Engineer: A loop phenylalanine sits amid the binding site on our target, the fimbrial-type adhesion domain-containing protein of Pantoea wallisii.

The target sequence is: MLFTSIAVFADVTITVKGNIIAPPSCVINSGGTATTDFGSFNATEVDGFSHRKEVAYTVSCQSPPSNLMKLRIDGTQADFGFALKTDKPDLALTLFKDSQQIQLGQWVNFTWPTLPKLYAVPAKRPGSTLTGGDFSASATLVVDYQ

The starting antibody Fv is: VH: EVQLVESGGGLVQPGKSLKLSCEASGFLFDHYYMHWVRQAPGRGLESVAYINQDGDKTKYADAVKGRFTVSRDNAKNLLFLQMNILKSEDTAMYYCARRGPFFLYWGQGTMVTVSS VL: DIQMTQSPSSLPASLGDRVTINCQASQDIGKDLNWYQQKPGKAPKLLIYYADMLEDGVPSRFSGSGSGRDSSFTISSLESEDIGSYYCQQNLSKWVTFGPGTKLEIK

In silico complex, binder last:
Amino acid sequence: MLFTSIAVFADVTITVKGNIIAPPSCVINSGGTATTDFGSFNATEVDGFSHRKEVAYTVSCQSPPSNLMKLRIDGTQADFGFALKTDKPDLALTLFKDSQQIQLGQWVNFTWPTLPKLYAVPAKRPGSTLTGGDFSASATLVVDYQ
Amino acid sequence: EVQLVESGGGLVQPGKSLKLSCEASGFLFDHYYMHWVRQAPGRGLESVAYINQDGDKTKYADAVKGRFTVSRDNAKNLLFLQMNILKSEDTAMYYCARRGPFFLYWGQGTMVTVSS
Amino acid sequence: DIQMTQSPSSLPASLGDRVTINCQASQDIGKDLNWYQQKPGKAPKLLIYYADMLEDGVPSRFSGSGSGRDSSFTISSLESEDIGSYYCQQNLSKWVTFGPGTKLEIK
């Protein structure tokens, strides 16, 4: 009798944590942490385009001096590409504003109250084979005036 | 910026072989699935093959299975399509494409004509 | 494979007309659908992604809508530069597939 093991990610969570760095008239994530949950998917489905997930976040401003704002995502870059490091060595999250890939520390402009759509996409280290198990990643959202 | 340049097209006789190349620049080539898409003259777009980042998983259209082989050389940023036992219905413009999470990024195409 | 159909196959229209092209998928694809324009001798150019998102640099007269199995593409006021072929493309599966195309011609 031959037994086969299937590697499956359990629940996958990206957490946007950290310090809220915003101008005095604005609050990010209601002063807390927003969490994006990827759910479960097979490790073999990490292909750089599947399992894209919109990153949950809010920016609420009261009488801002300007609606011309910018945001960036700060975090630890994976050592194999332009992606957010996870606690799983060969797994990272590529980040997008709308359809365009963005890098950690890159400012992107927007006009409040219309927030850009942010996405995260699982990506693997080239040449590696991902193992199953949970993963998480953390990033800081920074908002400022242009 | 992202650029994909196909080459190796031309006129060949039925039953012969041809190898197409696609040179990629402006992105981390080994992070992306790559595709070949073709378009016969006056016809629509048709997927021919894809290959994963590492080159160890492929898929082919039924019409080309067993005759065409997609491969890649990640050290040289090259994608290939080896086309064997060519038929007149393989006459088409062949496009190299990079798979993104939202859409494909296309090359310029290279024309393959199979006629006697 | 996800089969895509498209109607009409040929669409003659006058300048200034509102033009609509329909696309159907053989299964639910959500909003994973793109629209491409193709000029003769050129590679396809992305106009609309994720069913209704306008790509940067694309004129606002182009729009898309739909979800699930049915999607549509609209040009609000046809211009002479809009002559060409239009293709929908599902982006749900690893194996992308295209509608058969709509040839748009100015009368």

Analyst: That is target F49, which meets heavy Y33, R99 and P101 and light K94. Numbering is sequential along each chain. All structures and binding effects here are computed predictions, not experimental findings.

Engineer: Give a verdict on heavy P101Y in CDR-H3: tighter, looser, or the same binding?

Analyst: Far looser, by prediction. The proline rests against target F49, F96 and V121, and its backbone hydrogen-bonds to target R52. With tyrosine, no reliable complex emerges, perhaps because the ring is too bulky or the loop loses proline's rigidity.

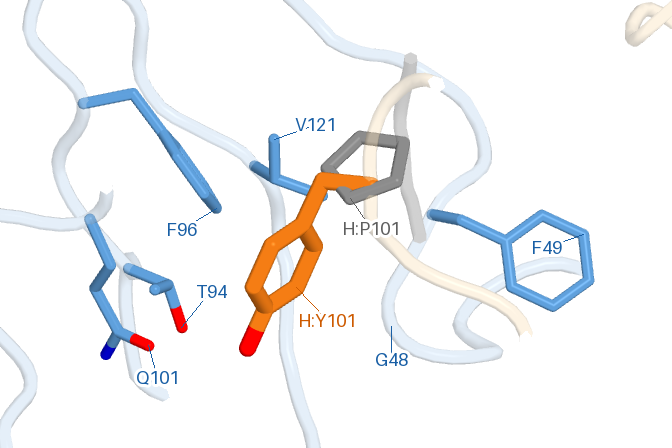
Heavy P101Y is shown with the old side chain gray, the new one orange, and target residues including F49, F96 and V121 blue. The close-ups each come from a single predicted structure, whose polar contacts are dashed; the text counts only contacts that most of the models share.

Engineer: How do heavy R99W and Y105Q, both in CDR-H3, affect complex formation?

Analyst: It is predicted to be strongly disfavoured. In the parent, our best design so far, heavy R99 lies against target F49 and heavy Y105 grazes target S99. The variant cannot be placed confidently, so contacts cannot assign the blame.

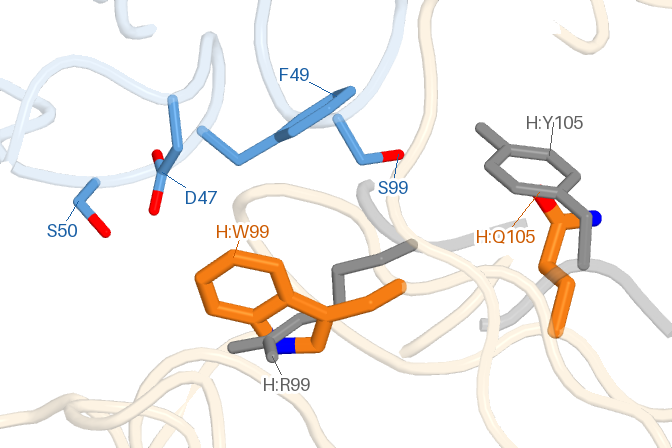
Heavy R99W and Y105Q appear with target D47, F49 and S99.

Engineer: True or false: heavy D30T in CDR-H1 with heavy F102Y in CDR-H3 would favour binding.

Analyst: False; predicted binding is much weaker, with no dependable pose. Heavy D30 touches target P126, while heavy F102 nestles among target R52, F96, D98, S99 and Y119. An added hydroxyl may fit poorly there, but neither replacement is isolated.

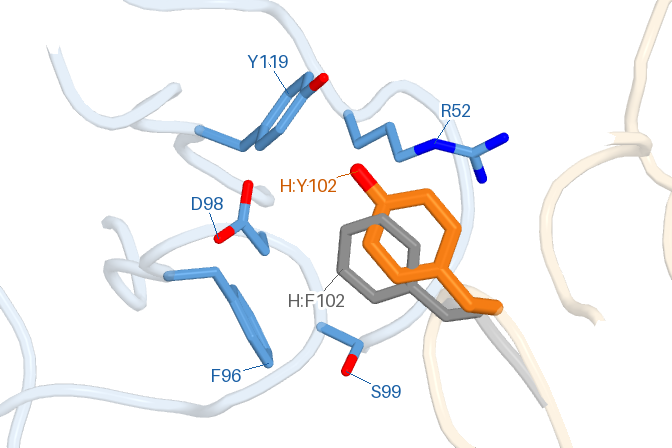
Heavy F102Y appears among target R52, F96 and Y119.

Engineer: Would heavy Q53R in CDR-H2, with heavy Y105Q, be a gain or a loss?

Analyst: A predicted loss. Heavy 53 trades packing on target D47 for contact with target K124, including a backbone hydrogen bond. That brings positive charges together, and repulsion may outweigh the bond. Heavy Q105 makes no lasting contact and could also contribute.

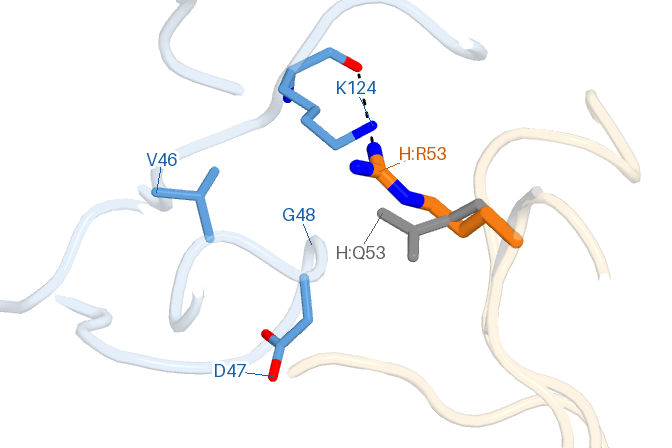
Heavy Q53R appears near target D47 and K124.

Engineer: Rate heavy L28W in CDR-H1 plus light M53D in CDR-L2 for affinity: positive, negative, or null?

Analyst: Positive, the predictions say, and this variant becomes the parent. Tryptophan keeps leucine's contact with target F82, and light 53, previously unengaged, forms a salt bridge with target K117. Either may help, although heavy Q53 leaves target D47 and light D32 loses its salt bridge to target R52.

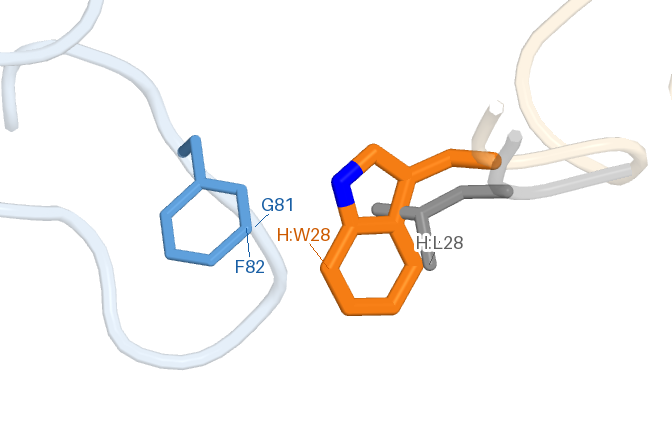
Heavy L28W appears beside target G81 and F82.

Engineer: Tighter, looser, or the same with heavy D30R and Y33F in CDR-H1, plus heavy F102L and F103L in CDR-H3?

Analyst: Looser, as modelled. Heavy 30, 33 and 103 keep their partners, but heavy L102 no longer reaches target F96, and light K94 loses its salt bridge to target D47. New contacts from heavy H31 and Q53 apparently fail to compensate.

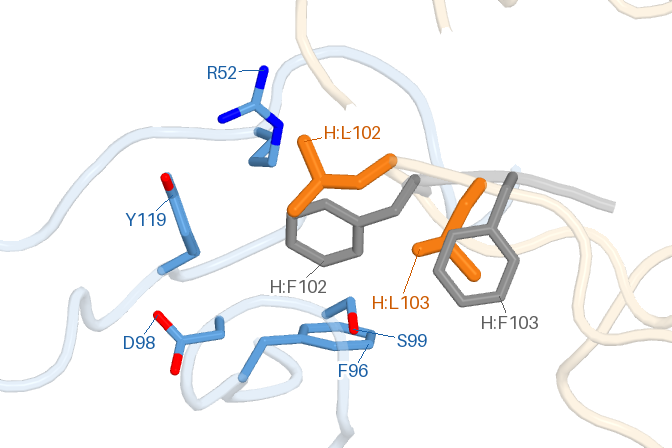
Heavy F102L and F103L appear with target R52, F96, S99 and Y119.

Engineer: Predict complex formation with heavy Y32H in CDR-H1, heavy P101Y and F102Y, and light Y49L in the framework.

Analyst: It is predicted to be strongly disfavoured. In the parent, heavy Y32 hydrogen-bonds to target Q101 and light Y49 touches target S99; the variant has no trustworthy arrangement. Both new tyrosines featured in earlier large losses, making them plausible suspects.

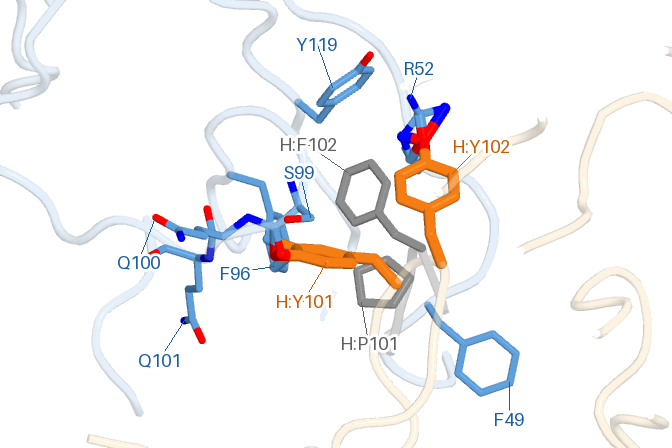
Heavy P101Y and F102Y appear with target F49, R52, F96 and Y119.

Engineer: True or false: heavy H31F in CDR-H1 would favour binding.

Analyst: False; computed binding is about the same, so the parent stays. Histidine touches target P126, and phenylalanine adds target F80, G81, T94 and A123. The wider contact brings no evident benefit, for reasons that remain unclear.

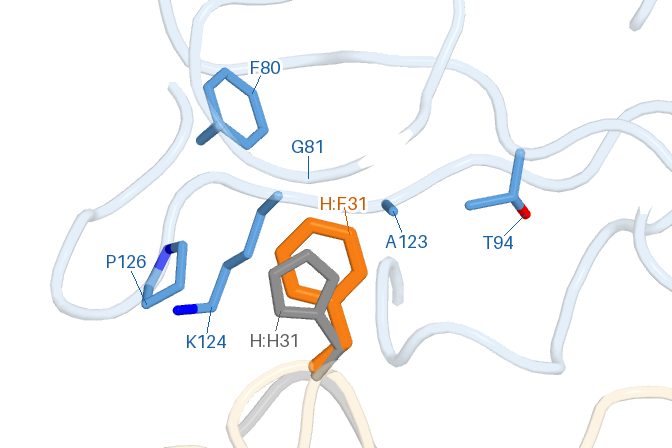
Heavy H31F appears among target F80, T94, A123 and P126.

Engineer: Is heavy R98S in CDR-H3 a gain or a loss?

Analyst: A predicted gain, and it carries forward. Neither side chain steadily touches the target. Heavy H31 shifts from target P126 to A123, and heavy W28 leaves target F82. These contacts do not explain the gain; an effect on loop shape is possible.

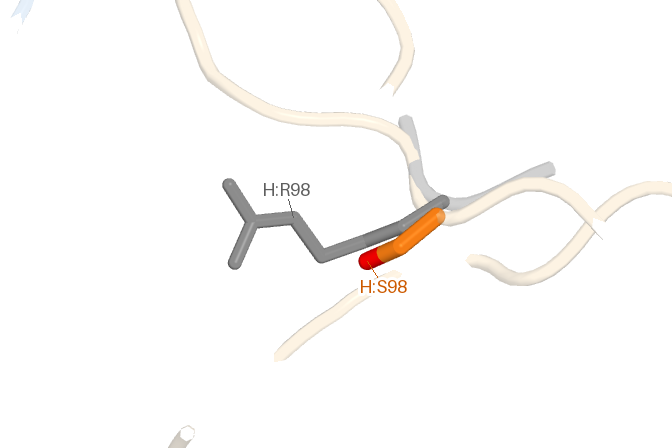
Heavy R98S appears with no target residue close enough to draw.

Engineer: Rate heavy F102M for affinity.

Analyst: Negative, by prediction. Methionine keeps the contacts with target R52, F96, S99 and Y119, but heavy P101 loses its backbone hydrogen bond to target R52. A rigid ring may brace the loop better than a flexible chain.

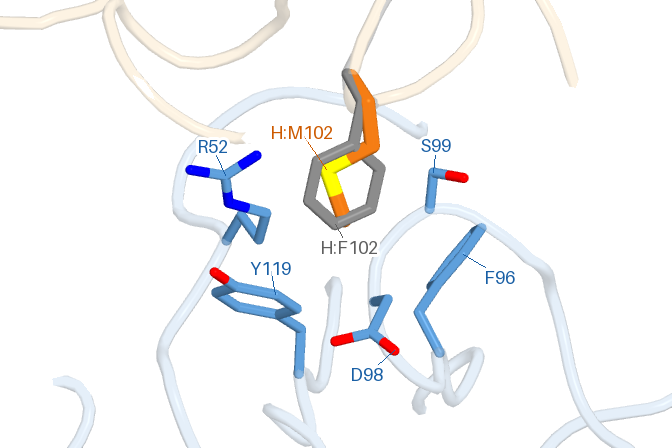
Heavy F102M appears among target R52, F96 and Y119.

Engineer: What is the verdict on light Y49K with light K94R in CDR-L3?

Analyst: Looser binding is expected. Light 49 still touches target S99. Light R94 keeps target D47 and F49 and adds a hydrogen bond to the target T44 backbone, but light E55 loses one to target Q100. That loss or the missing aromatic ring may matter; the replacements are not separated.

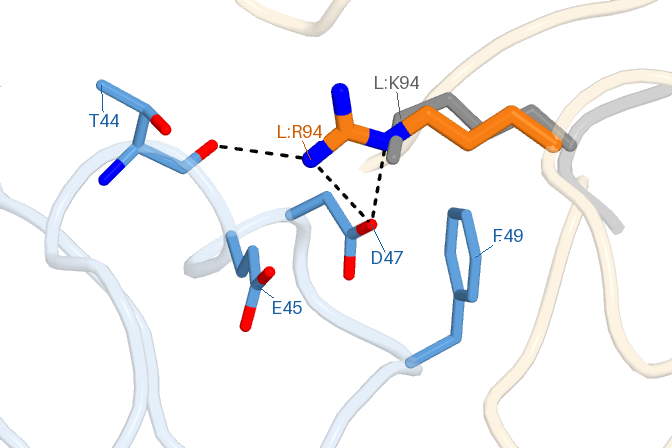
Light K94R appears with target T44, D47 and F49.

Engineer: What does heavy F103L alone do to complex formation?

Analyst: It is predicted to be disfavoured. Leucine gives up phenylalanine's contact with target S99, and heavy F102 slips off target F96, although heavy W28 regains target F82. Leucine may lack the reach needed here.

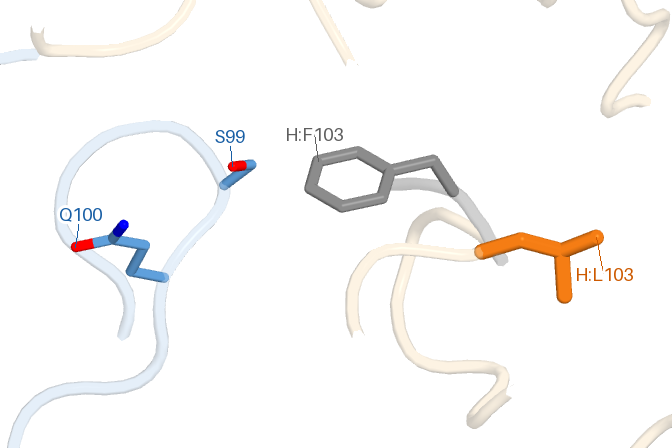
Heavy F103L appears near target S99 and Q100.

Engineer: True or false: heavy H31I and Y32H, with heavy G100D and F103R in CDR-H3, would favour binding.

Analyst: True, as modelled, and all four join the parent. Heavy R103 swaps packing for hydrogen bonds to the side chain and backbone of target S99, plausibly suiting that polar loop. Heavy 31 moves from target A123 to G81 and P126, while heavy 32 loses its bond to target Q101. Heavy 100 still only brushes the surface, and heavy W28 gains target D79 and F82. No single replacement can take the credit.

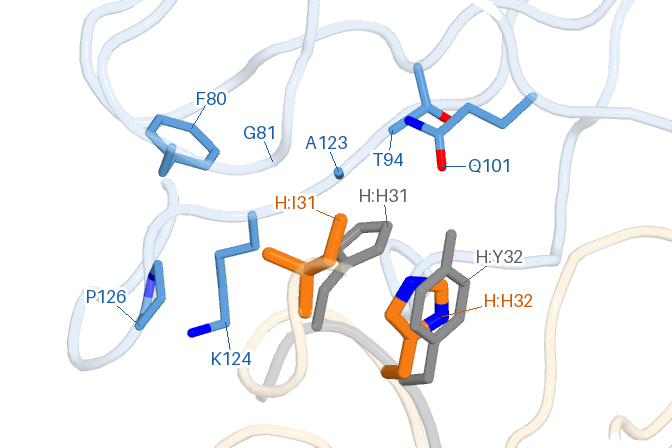
Heavy H31I and Y32H appear with target G81, Q101, A123 and P126.

Engineer: Would heavy W28L, restoring leucine, be a gain or a loss?

Analyst: A computed loss. Tryptophan spans target D79, F80, G81 and F82, whereas leucine reaches only the last two. The broad ring seems to earn its place by covering this loop.

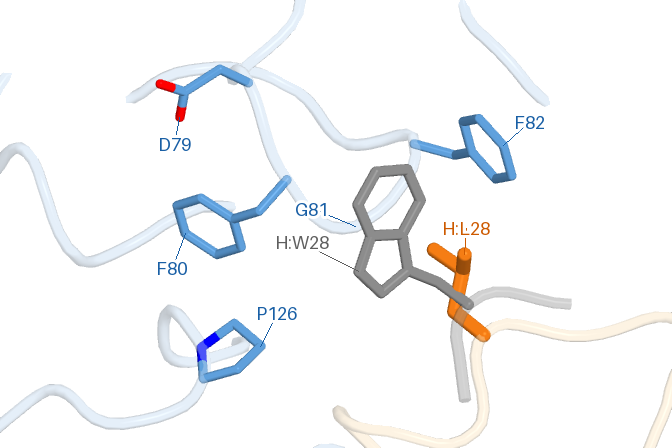
Heavy W28L appears beside target D79, F80, G81 and F82.

Engineer: And heavy W28K: positive, negative, or null?

Analyst: Negative for predicted affinity. Of that stretch, lysine retains only target F82. A slender, charged chain is probably a poor substitute for a flat aromatic surface.

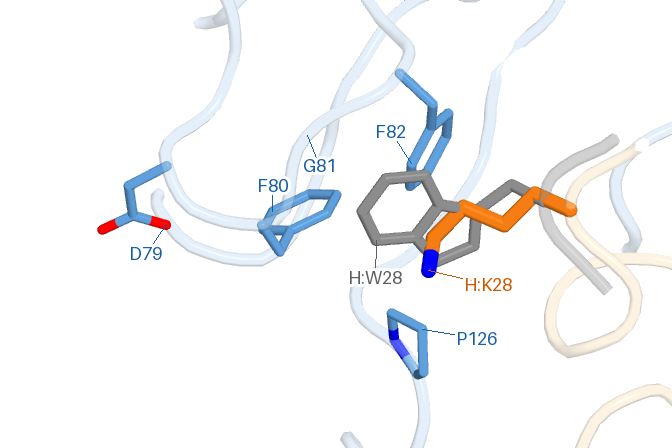
Heavy W28K appears beside target D79, F80, G81 and F82.

Engineer: Which design is best overall?

Analyst: The one carrying heavy L28W, H31I, Y32H, R98S, G100D and F103R with light M53D. It is predicted to bind far better than the start, with a confidently modelled interface.

Its sequence is: VH: EVQLVESGGGLVQPGKSLKLSCEASGFWFDIHYMHWVRQAPGRGLESVAYINQDGDKTKYADAVKGRFTVSRDNAKNLLFLQMNILKSEDTAMYYCASRDPFRLYWGQGTMVTVSS VL: DIQMTQSPSSLPASLGDRVTINCQASQDIGKDLNWYQQKPGKAPKLLIYYADDLEDGVPSRFSGSGSGRDSSFTISSLESEDIGSYYCQQNLSKWVTFGPGTKLEIK

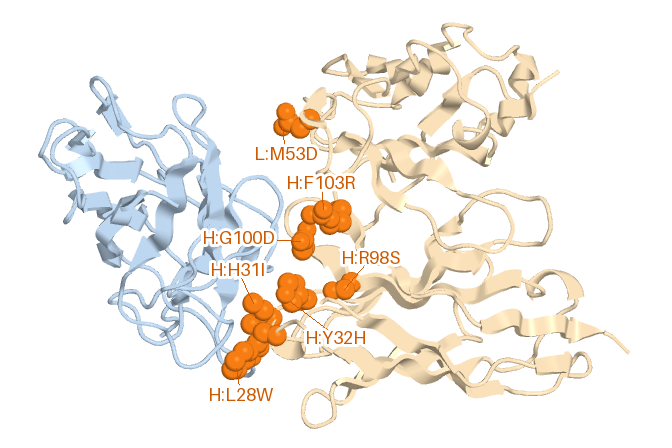
The whole final complex shows the target pale blue, the binder pale orange, and side chains that differ from the start as orange spheres.

Engineer: What does this target want from a binder?

Analyst: The predictions favour a closely fitted CDR-H3 tip: compact proline at heavy 101 against target F49, F96 and V121, and phenylalanine at heavy 102 among target R52, F96 and Y119. They also favour broad tryptophan at heavy 28, across target D79 through F82.

Around these, the favoured design pairs opposite charges, heavy D54 with target K124 and light K94 with target D47. It also offers target S99 a long hydrogen-bond donor in heavy R103. That arginine and light D53 arrive with other replacements, so their individual value is uncertain.

The predictions argue against tyrosine at heavy 101, methionine at heavy 102, leucine at heavy 103, and leucine or lysine at heavy 28. Less directly, they caution against tyrosine or leucine at heavy 102 and positive charge beside target K124.